# Shaping a minibinder for a Vibrio vulnificus disulfide reductase

The target is a TlpA family protein disulfide reductase from Vibrio vulnificus. The site spans loops and helices bearing aromatic, polar and charged side chains.

Target sequence: MSKYITLLLLSSVSIASECPTPDGFIEADNRLAWAYPTAKPVTLINLWAVWCPPCLKELPMLDNIATNSHYAIETIHIGNNPEAVENTFTKLEVKHLTKTIESNFNLLYDWGFQGLPATMVVINGSVRYGYAGYIRNNGKEVAQWLECLDSRYKEKT

Starting minibinder, 86 residues: MYEGLKVLILFYKENGKEFVLVYPISPDEDPDEILEVLEEYFGEPDEVEVVDWEDFVKKDVKNILSEEELEAMKRMYENQIKRKQQ

Here is the predicted structure of the unmutated complex.
Amino acid sequence: MSKYITLLLLSSVSIASECPTPDGFIEADNRLAWAYPTAKPVTLINLWAVWCPPCLKELPMLDNIATNSHYAIETIHIGNNPEAVENTFTKLEVKHLTKTIESNFNLLYDWGFQGLPATMVVINGSVRYGYAGYIRNNGKEVAQWLECLDSRYKEKT
Amino acid sequence: MYEGLKVLILFYKENGKEFVLVYPISPDEDPDEILEVLEEYFGEPDEVEVVDWEDFVKKDVKNILSEEELEAMKRMYENQIKRKQQ
């Protein structure tokens, strides 16, 4: 009395193409329209100031992953101080990030942040995610996530 | 009232030009530890000052920041204090 049970391997049907959101990134409920042009369909926008050392600490990581062609990384300096921005980028050897200046600090609060640094992920002109404070994730994790988002939203056009 | 708000000022001088960093120090932060972190990123400064907010706003160096930047810096410091007290 020995019965051999044949185990059928069932391919699990999973929903492919989901991009798991990294810890600390919060999905935006209202999908606000982004007021500026973006270089790519998926664009990470980092808000910073020269007097904000946690902002300065994360710029090199953002610069490193900005060399990827699948998405864009842009920075906006909050405060009209172009000489200080130039000196900071030179000192930190930042080479691939934008030097956009926005003098209106109220936009930070309008975008739902209480301080700096602050990060948004804009997808096809809509703010889809936010991150308040210093990004704890490593650059590879962020880059892989932004690549995933690019692949997902690029296919819908 | 900005009792306990201190500002760390780092001066970098090269070829007659000056690059200045300012850092608002929370009451529970150690200026020497913060200075070590900032030196790692920017190198050893030519001069270092730690001043109270009242003294900082009287200095010419505050003029590297606009009035709006000064207010934003102050507001962010106050918010950090509120979070720690909760």
């Amino acid at each position: 009395m020995s019965k051999y049970i044949t185990l059928l391997l069932l391919s699990s049907v999973s929903i492919a193409s989901e991009c798991p959101t990294p810890d600390g990134f919060i999905e935006a409920d209202n999908r606000l329209a982004w007021a500026y042009p973006t270089a790519k369909p998926v664009t990470l926008i980092n808000l910073w100031a020269v007097w904000c050392p946690p902002c300065l600490k994360e710029l090199p990581m953002l610069d490193n992953i900005a060399t990827n062609s699948h998405y864009a990384i842009e920075t906006i300096h909050i405060g009209n101080n172009p000489e200080a921005v130039e000196n900071t980028f030179t000192k930190l050897e930042v080479k691939h990030l934008t030097k956009t200046i926005e003098s209106n600090f109220n936009l930070l609060y309008d975008w739902g942040f209480q301080g700096l640094p602050a990060t948004m992920v804009v997808i096809n002109g809509s703010v889809r995610y936010g991150y308040a404070g210093y990004i704890r994730n490593n650059g590879k994790e962020v880059a892989q996530w932004l690549e995933c988002l690019d692949s997902r939203y690029k296919e819908k056009t | 009232m900005y009792e306990g708000l201190k500002v760390l000022i780092l001066f970098y001088k090269e070829n007659g030009k000056e690059f200045v960093l300012v850092y608002p120090i929370s009451p529970d932060e150690d200026p020497d530890e913060i200075l070590e972190v900032l030196e790692e990123y920017f190198g050893e400064p030519d001069e270092v000052e730690v001043v109270d907010w009242e003294d900082f706003v009287k200095k010419d160096v505050k003029n590297i920041l606009s009035e709006e930047e000064l207010e934003a810096m102050k507001r962010m410091y106050e918010n950090q204090i509120k979070r720690k007290q909760q």

All structures and outcomes here are computed predictions, untested by experiment. Each variant is made from and compared with the template, the best design so far, and only an improvement replaces it. Residues belong to the binder unless labelled as the target's.

## p.Leu38Val + p.Tyr41Asp + p.Met76Arg

Should I expect these changes to boost binding?

No, expect a decline. Positions 38 and 41 lie in helix 1, and 76 in helix 4. Neither design docks convincingly, so contacts cannot explain the result.

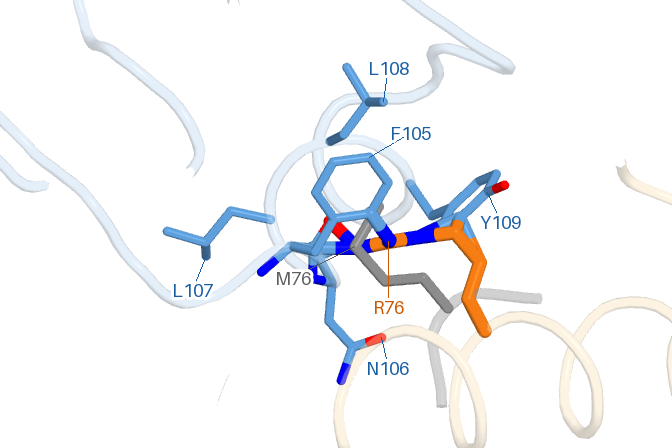
Around p.Met76Arg and target Phe105 to Tyr109, the old binder is overlaid on the new pose (old side chain gray, new orange, target blue). In every panel, a dashed line is a polar contact in that particular model; the description keeps to bonds found in a majority of the models.

## p.Leu38Ile + p.Met73Phe + p.Arg75Gln

How should this variant rank against the template?

Below it in predicted binding. These changes to helices 1 and 4 leave the placement uncertain, with no contacts to interpret.

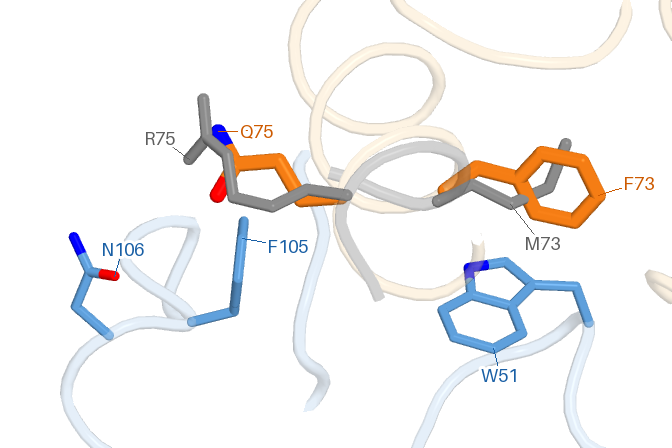
Overlaid designs show p.Arg75Gln + p.Met73Phe with target Trp51, Phe105 and Asn106.

## p.Phe11Lys + p.Tyr41Trp + p.Met76Gln

What effect do these changes have on binding?

A highly favourable one is predicted, and this becomes the template. The binder now has a defined position: Trp41 rests against target Lys57, while Gln76 meets target Trp51, Gly115 and Leu116, hydrogen-bonding to the last one's backbone. An amide plausibly suits that backbone better than methionine does, though no change is isolated. Lys11, in strand 1, makes no lasting contact.

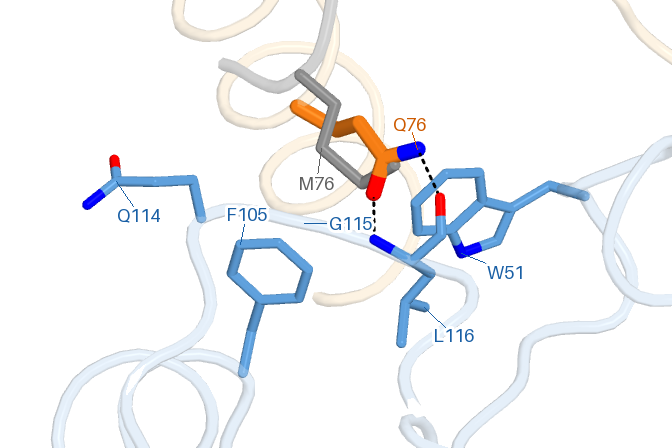
The change p.Met76Gln with target Trp51, Gly115 and Leu116.

## p.Trp41Tyr + p.Ile64Arg + p.Glu69Leu

Would these changes make the complex more or less stable?

Much less stable, by prediction, with no reliable placement. In the template, Trp41 contacts target Lys57, while Glu69 (helix 4) and the Ile64 backbone (helix 3) hydrogen-bond to target Asn81. Leucine's side chain cannot form hydrogen bonds, which may contribute.

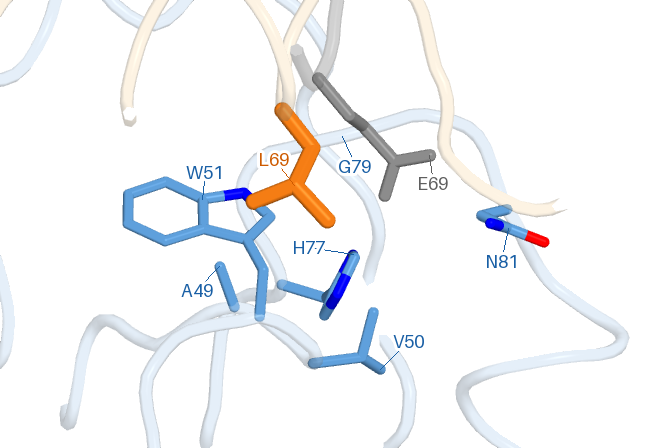
The change p.Glu69Leu, overlaid on the earlier pose, with target Trp51 and Asn81.

## p.Tyr12Glu + p.Leu38Phe

Is this pair likely to strengthen binding?

No, expect it to weaken. Glu12, in strand 1, forms a salt bridge with target Lys91, which tyrosine only grazed. Position 38 trades packing on target Pro53 for a faint touch on target Leu56. The binder shifts, and Phe19 in strand 2 leaves target Leu56, Thr88 and Lys91, perhaps outweighing the gains.

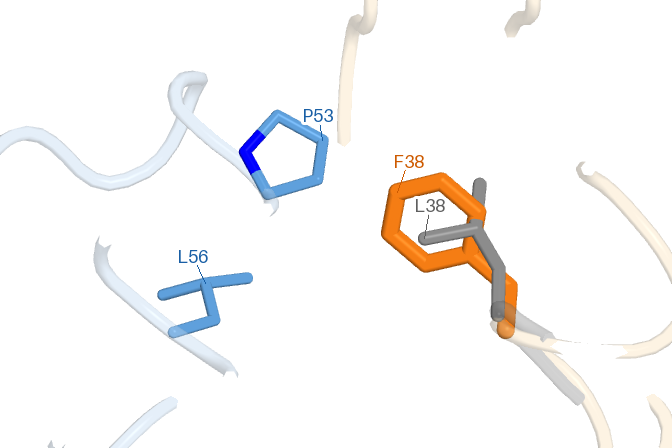
Overlaid designs show p.Leu38Phe with target Pro53 and Leu56.

## p.Phe19Asp + p.Gln76Trp + p.Asn79Ser

Where does this variant stand against the template?

Far below it in predicted binding, and its docking becomes uncertain. It removes the Phe19 ring, the Gln76 amide, and Asn79 of helix 4, which hydrogen-bonds to target Tyr109 and the target Gln114 backbone. Any of these losses could matter.

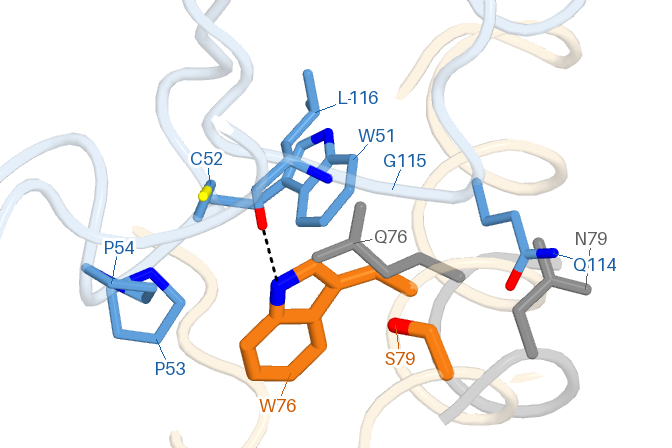
The changes p.Gln76Trp + p.Asn79Ser with target Trp51 and Gln114 to Leu116.

## p.Ser66Thr + p.Leu70Ile

How does this pair affect binding?

Favourably: predicted binding improves, and both changes are kept. Loop residue Thr66 leans on target Asn81 where serine had no stable contact, possibly through its added methyl group. Position 70, in helix 4, makes no steady contact either way.

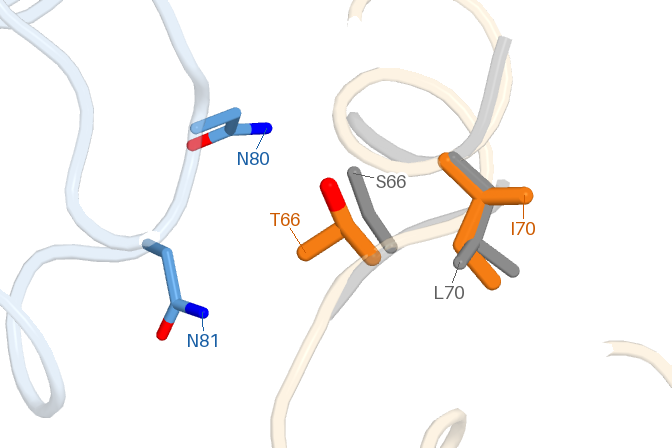
The changes p.Ser66Thr + p.Leu70Ile with target Asn80 and Asn81.

## p.Phe19Gln + p.Val22Met + p.Arg75Phe

Would the complex gain or lose stability?

It is predicted to lose a great deal. Met22, in strand 2, gains a backbone hydrogen bond with target Trp51. Phe75 reaches a patch around target Tyr109, giving up arginine's contacts with target Phe105 and Asn106. Gln19 only skims the surface that Phe19 covered. The new contacts apparently cannot replace the old.

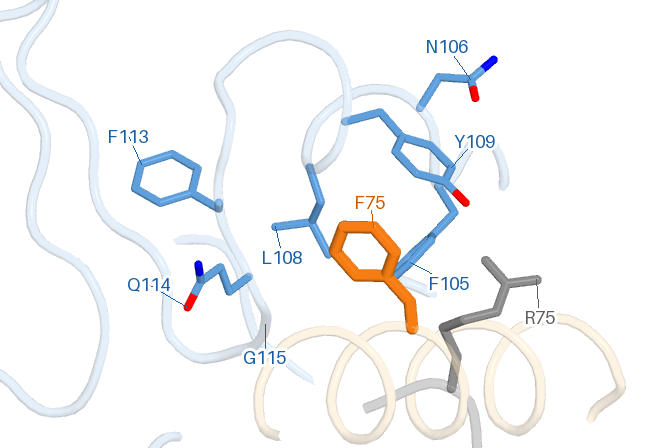
The change p.Arg75Phe with target Phe105, Asn106 and Tyr109.

## p.Tyr23Phe + p.Ile64Leu + p.Gln76Lys

Should I expect tighter binding here?

No, expect a steep decline, with no dependable docking. In the template, Tyr23 (strand 2) touches target Pro53 and the Ile64 backbone bonds to target Asn81. Their replacements are conservative, so a charge at 76, where glutamine bonded to target Leu116, is a plausible but unproven cause.

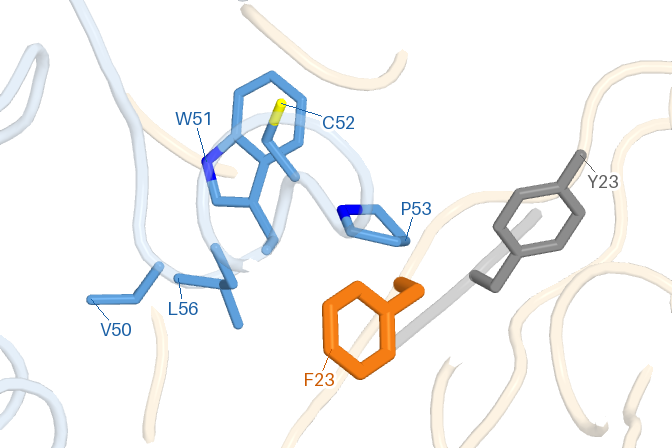
The change p.Tyr23Phe with target Trp51, Pro53 and Leu56.

## p.Phe42Leu + p.Met73Ile

How does this variant compare with the template?

Its predicted binding is far weaker. Phe42, in helix 1, nestles against target Pro53, Leu56, Lys57 and Leu92, whereas leucine reaches only target Lys91 and Leu92. Position 73 still meets target Trp51, so the missing ring seems the likelier cause.

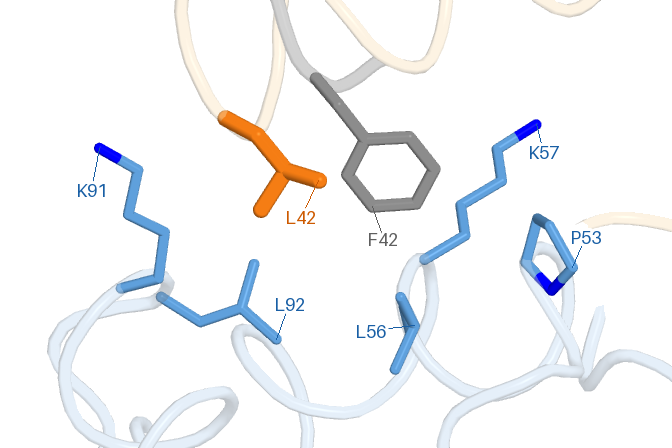
The change p.Phe42Leu with target Pro53, Leu56, Lys57 and Leu92.

## p.Trp41Glu + p.Met73Ile

What does this pair do to binding?

Predicted binding suffers greatly. Glu41 keeps tryptophan's contact with target Lys57 but loses target Pro54, suggesting that a broad ring serves better here than an opposite charge. Ile73 again touches target Trp51, yet could contribute to both declines.

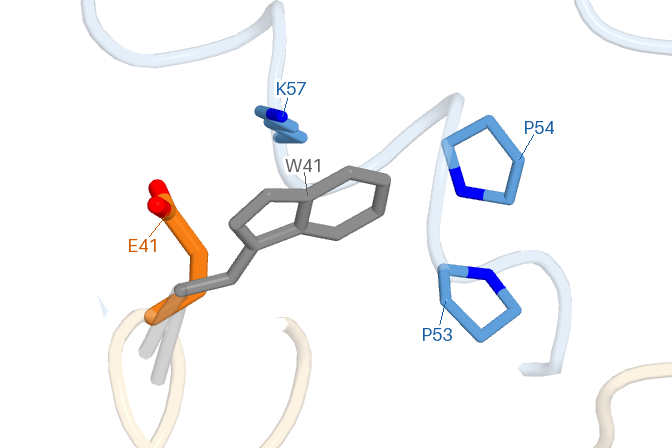
The change p.Trp41Glu with target Pro53, Pro54 and Lys57.

## p.Glu14Gln + p.Leu65Phe

With these changes, is the complex more or less stable?

More stable, as modelled, making this the template. Loop residue Phe65 covers target Val50 as well as target Trp51, which leucine already touched, so the larger side chain may extend the hydrophobic contact. Gln14, in strand 1, newly brushes target Lys91.

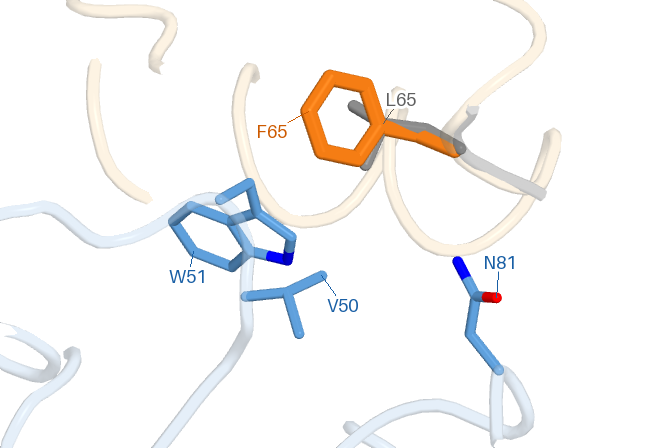
The change p.Leu65Phe with target Val50, Trp51 and Asn81.

## p.Val22Pro + p.Ala72Asn + p.Asn79His

Are these changes likely to boost binding?

Yes, a boost is predicted, and all are carried forward. Pro22 settles against target Trp51, which valine only grazed. Asn72 keeps target Phe105 but releases target Trp51. His79 exchanges a hydrogen bond for packing against target Tyr109 and Gln114, and Trp41 gains target Tyr134. The added packing may explain the improvement.

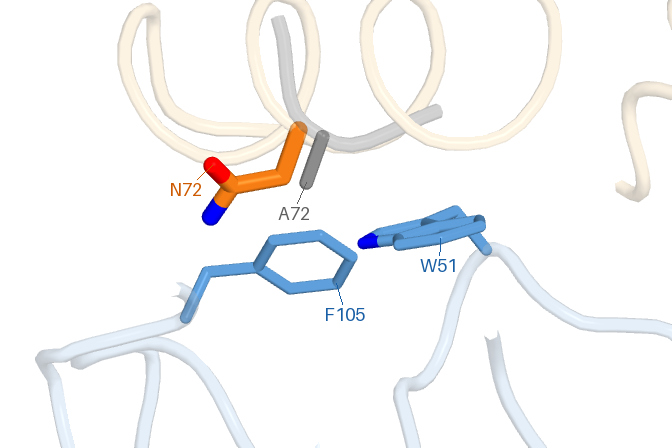
The change p.Ala72Asn with target Trp51 and Phe105.

## p.Phe19Asp + p.Ile25Leu + p.Ile64Gly

Where should this variant rank?

Below the template in predicted binding. Asp19 forms a salt bridge with target Lys91, which apparently fails to replace the ring's packing on target Thr88 and Lys91. Gly64 and Thr66 also lose target Asn81. Loop position 25 remains without steady contact.

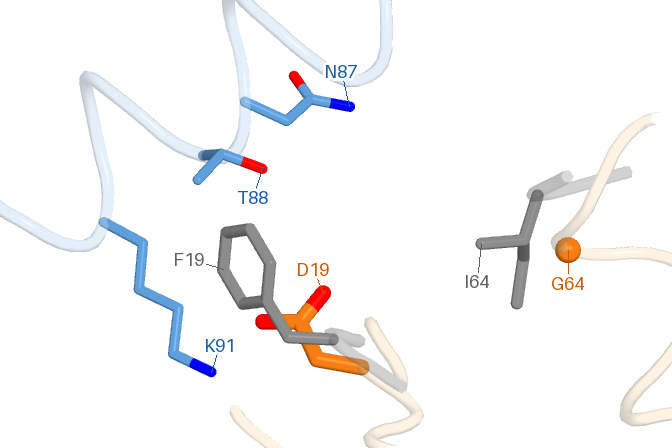
The changes p.Phe19Asp + p.Ile64Gly with target Asn87, Thr88 and Lys91.

## p.Phe19Asp + p.Arg75Lys + p.Arg83Leu

How would you characterise this combination?

Unfavourable: predicted binding drops. Asp19 again pairs with target Lys91 but loses target Thr88. Lys75 preserves contact with target Phe105, while Leu83, in helix 4, merely rests on target Gln114, to which arginine hydrogen-bonded.

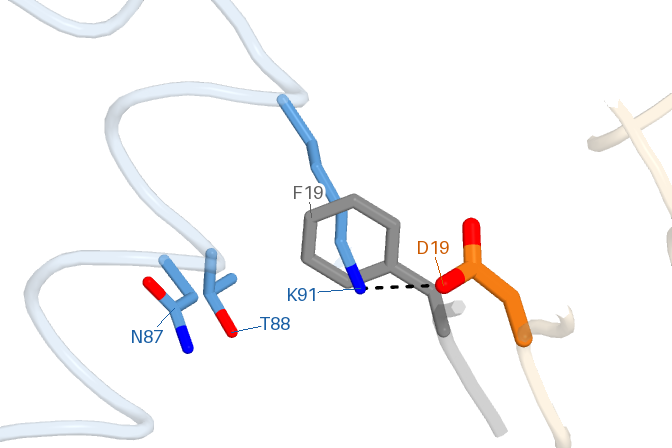
The change p.Phe19Asp with target Asn87, Thr88 and Lys91.

## p.Phe19Asp + p.Arg75Lys

Would this pair alone leave the complex more or less stable?

Less stable, by prediction, so the decline does not require changing Arg83. Asp19 and Lys75 make the same contacts as in the previous variant, while Ile64 and Thr66 lose target Asn81. Suspicion falls on the recurring Asp19, though it is never tested alone.

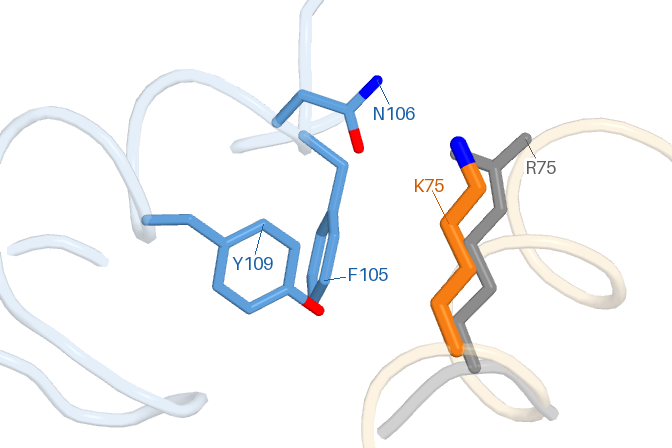
The change p.Arg75Lys with target Phe105, Asn106 and Tyr109.

## p.Ile64Gly + p.Glu69Asp

Should I expect this pair to improve binding?

No, expect about the same, so the template stays. The Gly64 backbone and the shorter Asp69 both retain hydrogen bonds to target Asn81, and Asp69 still touches target Trp51, which may explain the tolerance.

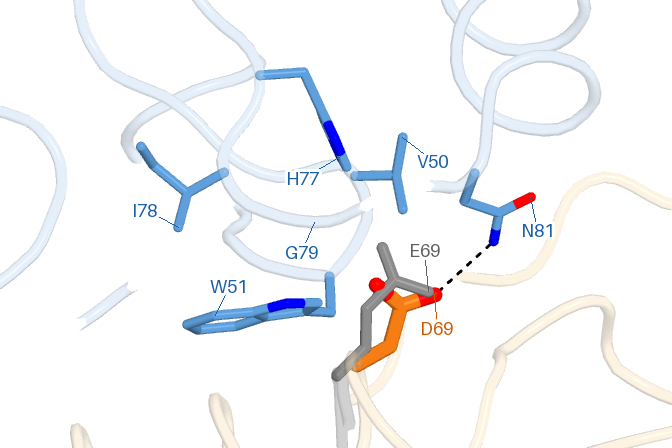
The change p.Glu69Asp with target Trp51 and Asn81.

## What does this target want from a binder?

The best design, predicted to bind far better than the start, carries p.Phe11Lys + p.Glu14Gln + p.Val22Pro + p.Tyr41Trp + p.Leu65Phe + p.Ser66Thr + p.Leu70Ile + p.Ala72Asn + p.Met76Gln + p.Asn79His.

Final sequence: MYEGLKVLILKYKQNGKEFVLPYPISPDEDPDEILEVLEEWFGEPDEVEVVDWEDFVKKDVKNIFTEEEIENMKRQYEHQIKRKQQ

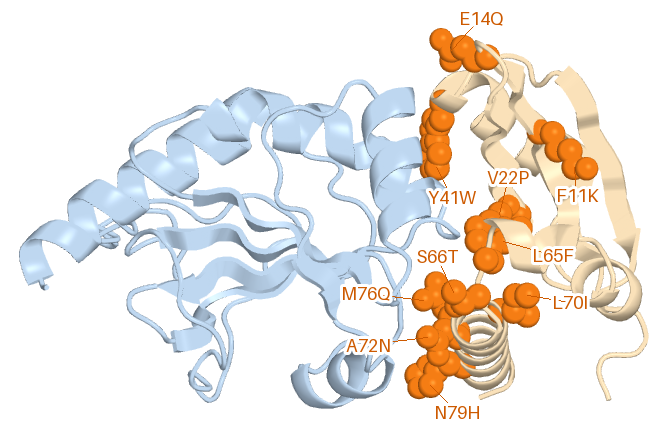
The final complex, with the target pale blue, the binder pale orange and changed side chains as orange spheres.

The predictions favour surrounding target Trp51 with nonpolar Pro22, Phe65 and Met73, alongside hydrogen-bonding partners: Gln76 for the target Leu116 backbone, and an acid at 69 for target Asn81, which Thr66 also touches. They favour aromatic Trp41 and Phe42 against the target's Pro53 to Lys57 stretch, and Phe19 against target Thr88 and Lys91. Along helix 4, Asn72 and Arg75 meet target Phe105, while His79 and Arg83 meet target Gln114.

They disfavour trading the rings at 19 or 41 for acids, even when a salt bridge forms, as well as shrinking Phe42, putting leucine at 69, or replacing Gln76 with a bulky or positive residue. Because every variant combines changes, these single-position preferences remain inferences.